Engineering a nanobody against the thioesterase THEM4

A tryptophan on a helix, with a methionine and a cysteine nearby, marks the binding site examined here. The target is the acyl-coenzyme A thioesterase THEM4 from a Hydrogenedentes bacterium, and the binder is a nanobody. All structures and outcomes come from computation, so "better" and "worse" describe predictions and not measured affinities.

Target sequence: MRVAYFLRESDAVVCARAWFGWAAEGPPGHAHGGSILTVLDEVMGMATWCAGYLAIAASVTAHFRKKIPLGTDTTVEARVCRTERRKIYTQAALCDLRGKSLFAEAEGLYVMQDIERFGGDKTLRKVLQEQQKK

Starting nanobody: QVQLVESGGGLVQAGGSLRLSCAASGRNLIFPIMGWFRQAPGKEREFVAVVFWNGSNIDYAHSVKGRFTISRDNAKNTVYLQMNSLKPEDTAVYYCAVIAFGPFGRIPLYWGQGTQVTVSS

Residues are numbered sequentially along each chain, with no antibody numbering scheme. All mutations are in the nanobody, and target residues are identified as such.

At the start, P32 in CDR1 and I99 in CDR3 rest against that tryptophan, target W49. I30 in CDR1 reaches target Y5, L7 and M46, while F101 in CDR3 meets target Y5, E42 and M46. CDR2 lies along target residues C50 to L54, where the helix gives way to a loop. Each variant is built from and compared with the reference, the best design so far.

The variant carrying I30Y in CDR1 and N57L in CDR2 is predicted to bind more weakly. It has no reliable pose, so explanations rest on the old contacts. Tyrosine may fit poorly where isoleucine sat among target Y5, L7 and M46, and leucine cannot reproduce the side-chain hydrogen bond from N57 to the backbone of target G52. The starting design remains the reference.

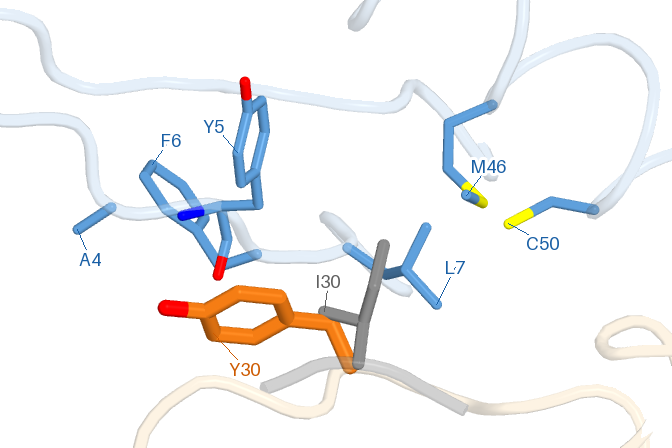
I30Y laid onto the reference pose near target Y5, L7 and M46, with the old side chain gray, the new one orange and target residues blue. In every panel, a dashed line is a polar contact in that particular model; only those that persist from model to model count as bonds in the text.

With I33V in CDR1, W53Y in CDR2 and I107R in CDR3, predicted binding is improved. I107 had no consistent partner, whereas R107 lies against target W49 and F118, plausibly because arginine's flat, charged tip suits aromatic rings. The smaller Y53 keeps target L7 and C50 but gives up E9 and A12, and V33 only grazes target L54 and L128. The pose also moves, bringing framework F37 onto target L124. No single mutation can be credited, and all three enter the reference.

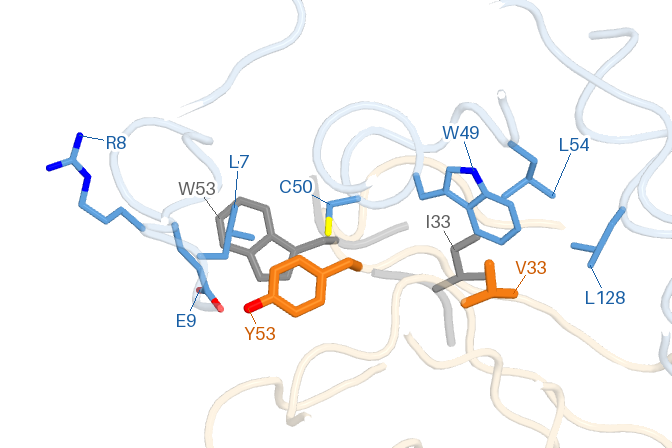
W53Y and I33V, with target L7, E9, C50, L54 and L128.

N57D in CDR2 with I99V in CDR3 scores far below the new reference and yields no dependable pose. I99 lay against target W49 and L124, and valine, one carbon shorter, may leave a gap there. Aspartate also adds a charge where N57 lightly brushed target A51 and G52. Neither is kept.

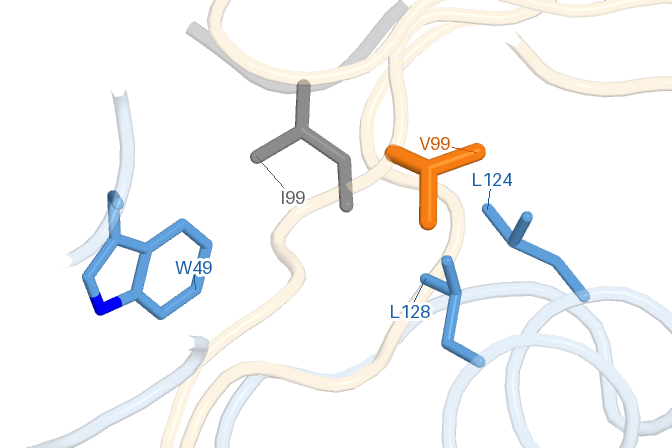
I99V laid onto the reference pose, with target W49, L124 and L128.

The modelled interaction gets weaker with L29V in CDR1 and R107I in CDR3. Position 29 makes no lasting contact in either form. The restored isoleucine loses target W49 and F118 and only skims L128, and the pose shifts. This suggests that the arginine contributes, and the reference retains it.

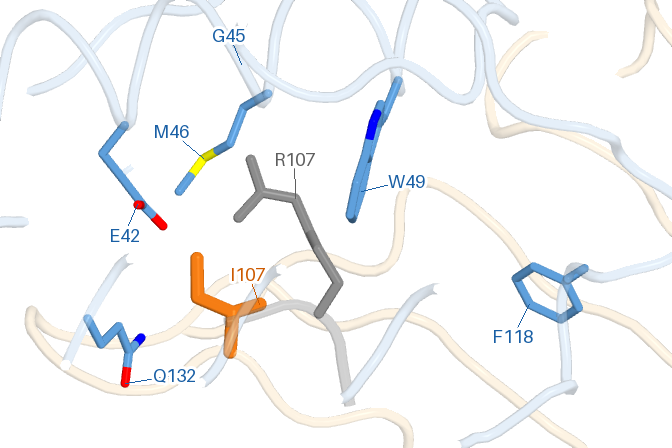
R107I, with target M46, W49 and F118.

Combining V50I and Y53D in CDR2 with F104L in CDR3 makes the nanobody much less likely to bind, by the model. No clear pose emerges. V50 had only marginal contact with target V127, L128 and Q131, as did F104 with target E42. Y53D is the likeliest cause, since it puts a charge in place of a ring packed on target L7 and C50. All three are dropped.

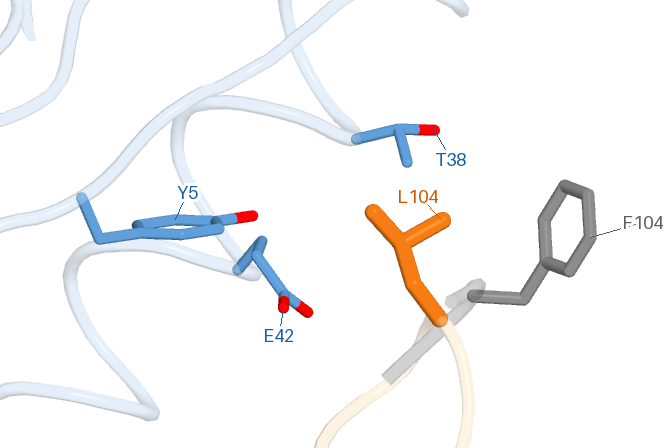
F104L, with target Y5, T38 and E42.

Two larger rings in CDR2, F52W and N57Y, reduce predicted binding. W52 keeps target G52 and L54 and trades L128 for target Y53, while Y57 reaches target R117. In the shifted pose, CDR3 loses the contacts of F101 with target C50 and of L109 with target L124. Extra bulk may displace the rest of the interface, and the reference stands.

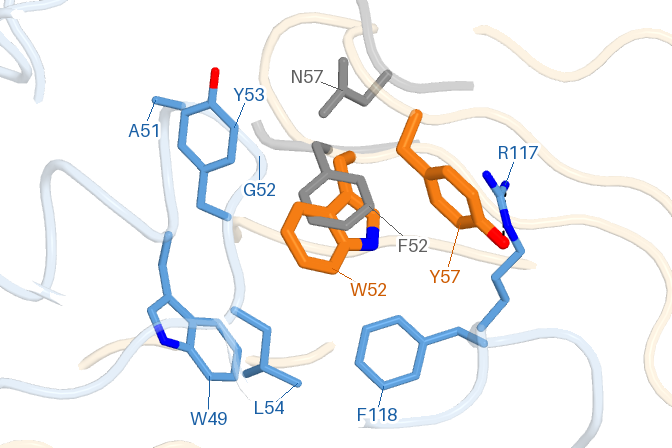
F52W and N57Y, with target G52, Y53, L54 and R117.

N57K in CDR2 together with F101M in CDR3 scores above the reference. K57 packs against target G52 and hydrogen-bonds to its backbone, where asparagine had only a light touch. Flexible M101 keeps target M46 and W49 but releases C50. CDR1 also engages more fully: N28 hydrogen-bonds to the backbone of target V3 and Y5, and I30 regains target M46. The gain may partly reflect this better seating, and both mutations are carried forward.

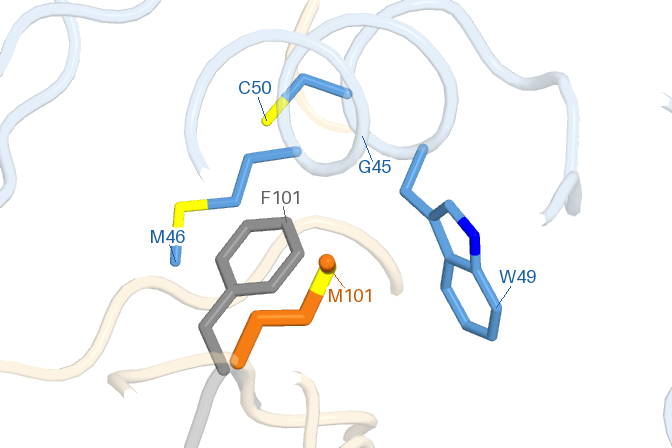
F101M, with target M46, W49 and C50.

Predicted binding falls sharply with P32A in CDR1, S56Y in CDR2 and F104M in CDR3, and the model settles on no pose. Alanine removes the proline ring that rested on target W49 and C50, and tyrosine may crowd target A51, which S56 just reached. F104 hydrogen-bonded to target E42 through its backbone, which methionine could in principle also do. The reference is unchanged.

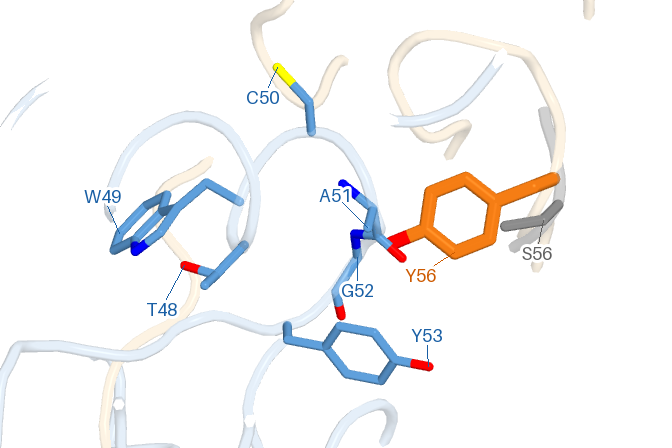
S56Y laid onto the reference pose, with target C50, A51 and G52.

The chemically conservative pair F52Y in CDR2 and R107K in CDR3 is predicted to bind far more weakly. Y52 keeps target G52 and L54 but loses L128, and K107 keeps target W49 but loses F118. The pose shifts, and new contacts from N54 to target C50 and A51 do not compensate. The added hydroxyl may suit this nonpolar patch poorly, or lysine may lack arginine's broad face. Both are discarded.

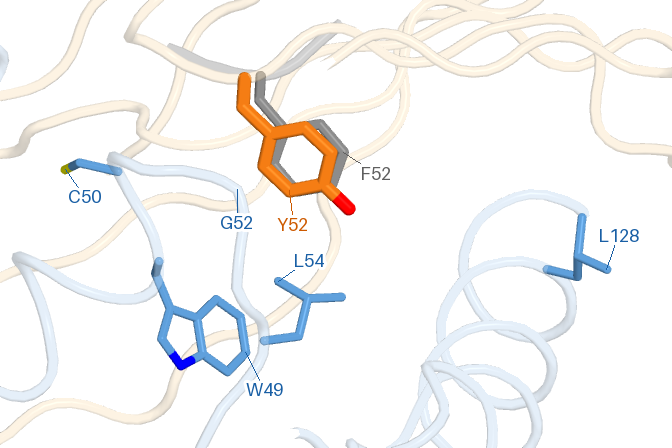
F52Y, with target G52, L54 and L128.

With N28Y in CDR1 and G105T in CDR3, the modelled interaction gets much weaker. Y28 packs on target A4 but forfeits the hydrogen bonds to the backbone of target V3 and Y5. T105 loses glycine's slight contact with target E42. As the pose moves, F104 loses its bond to target E42 and R107 leaves target W49. Threonine may restrict a loop shape that glycine allows. Neither mutation is adopted.

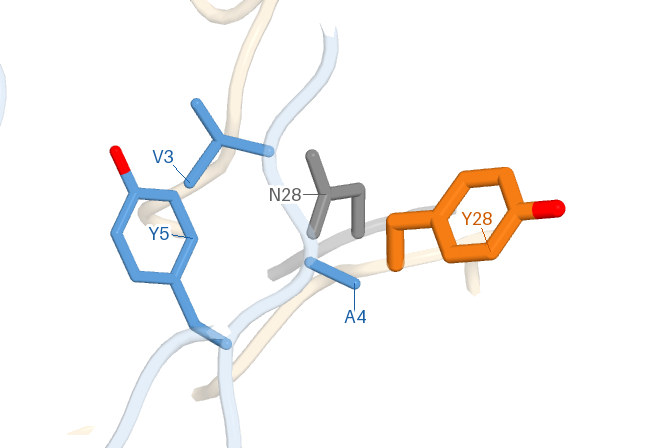
N28Y, with target V3, A4 and Y5.

Three smaller CDR2 residues, F52L, Y53S and K57G, score below the reference. L52 exchanges target L54 and L128 for F118. S53 replaces ring packing with a hydrogen bond to the backbone of target C50, and G57 loses the bond to target G52. The altered pose breaks the N28 hydrogen bonds and brings nanobody D59 near target D121, a probable repulsion. The reference stays.

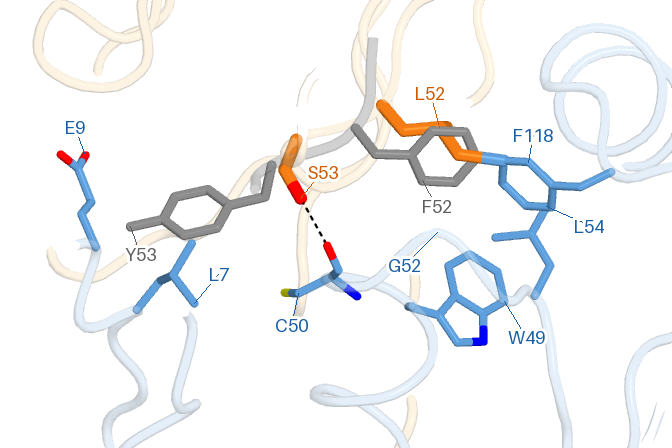
F52L and Y53S, with target L7, C50, G52, L54 and F118.

G55P in CDR2 with P108D in CDR3 is predicted to bind more tightly. Neither position has a steady target contact before or after, so direct contacts do not explain the result. Nearby, Y53 gains target A12, while N54 packs on target A51 and forms a backbone-to-backbone hydrogen bond with target C50. Proline may stiffen CDR2 in a useful shape, though its effect is not isolated. This variant becomes the reference.

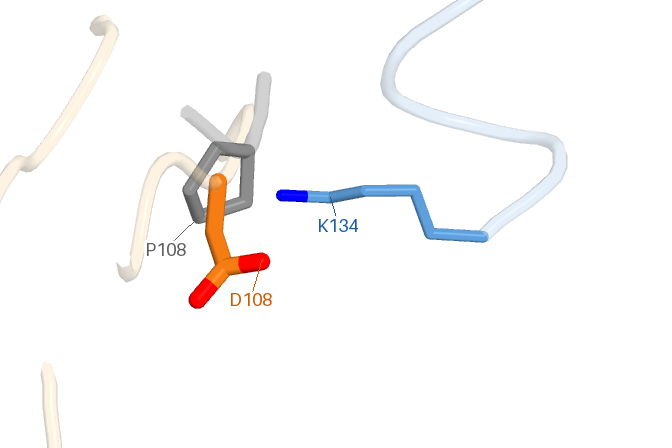
P108D, with target K134.

I30L in CDR1, F52D in CDR2 and L109R in CDR3 leave the nanobody far less likely to bind, by the model, with no trustworthy pose. Two mutations put charges where nonpolar side chains packed: F52 on target G52, L54 and F118, and L109 on target L128 and Q132. Leucine also alters the branching that fitted target Y5, F6, L7 and M46. None is retained.

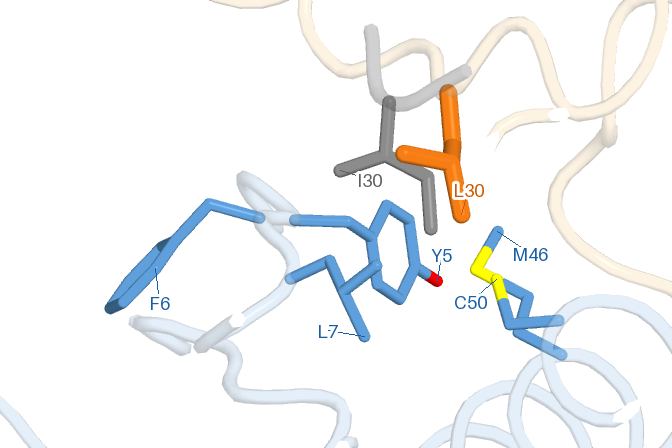
I30L, with target Y5, F6, L7 and M46.

Predicted binding is greatly reduced by I58A in CDR2 with R107L in CDR3. Position 58 makes no regular contact either way, and leucine still touches target W49, so local contacts explain little. The pose shifts, however, breaking the N28 hydrogen bonds and separating I30 from target M46. Arginine may help orient the nanobody, or I58 may support its fold. The reference holds.

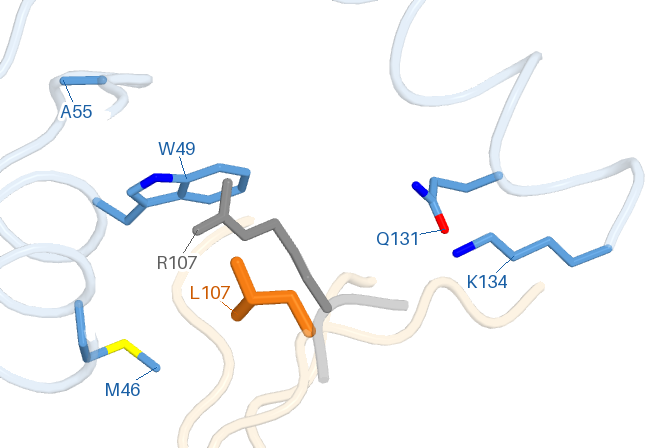
R107L, with target M46 and W49.

M101F with R107L, both in CDR3, also scores far below the reference. F101 keeps target M46 but trades W49 for Y5, and L107 leaves target W49 to brush L128 and Q131. Again the pose moves and the N28 bonds disappear. The shared R107L is the natural suspect, although it never appears alone. Both mutations are rejected.

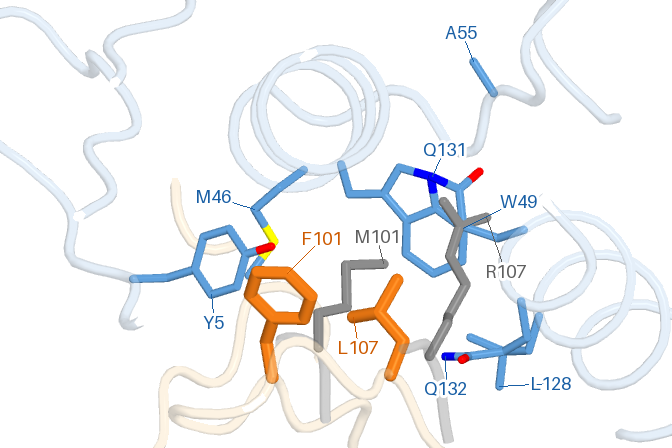
R107L and M101F, with target Y5, M46, W49, L128 and Q131.

The best design therefore carries I33V, W53Y, G55P, N57K, F101M, I107R and P108D. It is predicted to bind much more tightly than the start, with moderate confidence in the modelled interface.

Final nanobody: QVQLVESGGGLVQAGGSLRLSCAASGRNLIFPVMGWFRQAPGKEREFVAVVFYNPSKIDYAHSVKGRFTISRDNAKNTVYLQMNSLKPEDTAVYYCAVIAMGPFGRRDLYWGQGTQVTVSS

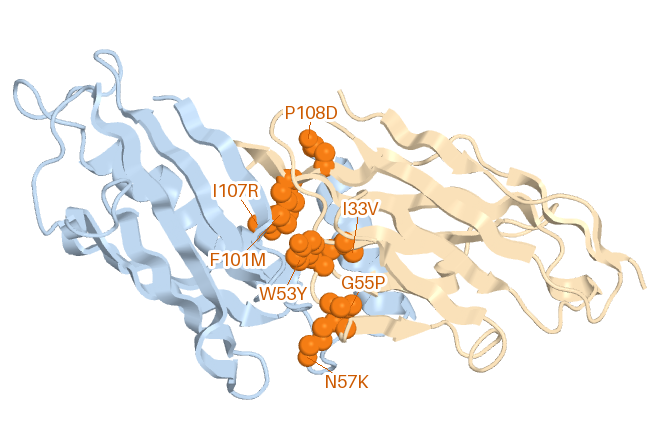
The final complex, with the target pale blue, the nanobody pale orange and side chains that differ from the start as orange spheres.

The predictions favor surrounding target W49 with nanobody P32, I99, M101 and R107, that is, nonpolar side chains joined by an arginine. Along the target strand from V3 to L7, they favor N28 for backbone hydrogen bonds and a branched isoleucine at 30 for packing. In CDR2, they favor phenylalanine at 52 against target G52, L54 and F118, tyrosine at 53 against target L7 and C50, and lysine at 57 beside target G52, while N54 pairs with the backbone of target C50. In CDR3, the backbones of F104 and G105 bond to target E42, and nonpolar L109 covers target L128.

Since mutations always come in groups, these preferences are inferences. The predictions argue against charges at nanobody positions 52, 53 and 109, against larger rings at 28, 30 and 52, against trimming P32 or I99, and against replacing R107, even with lysine.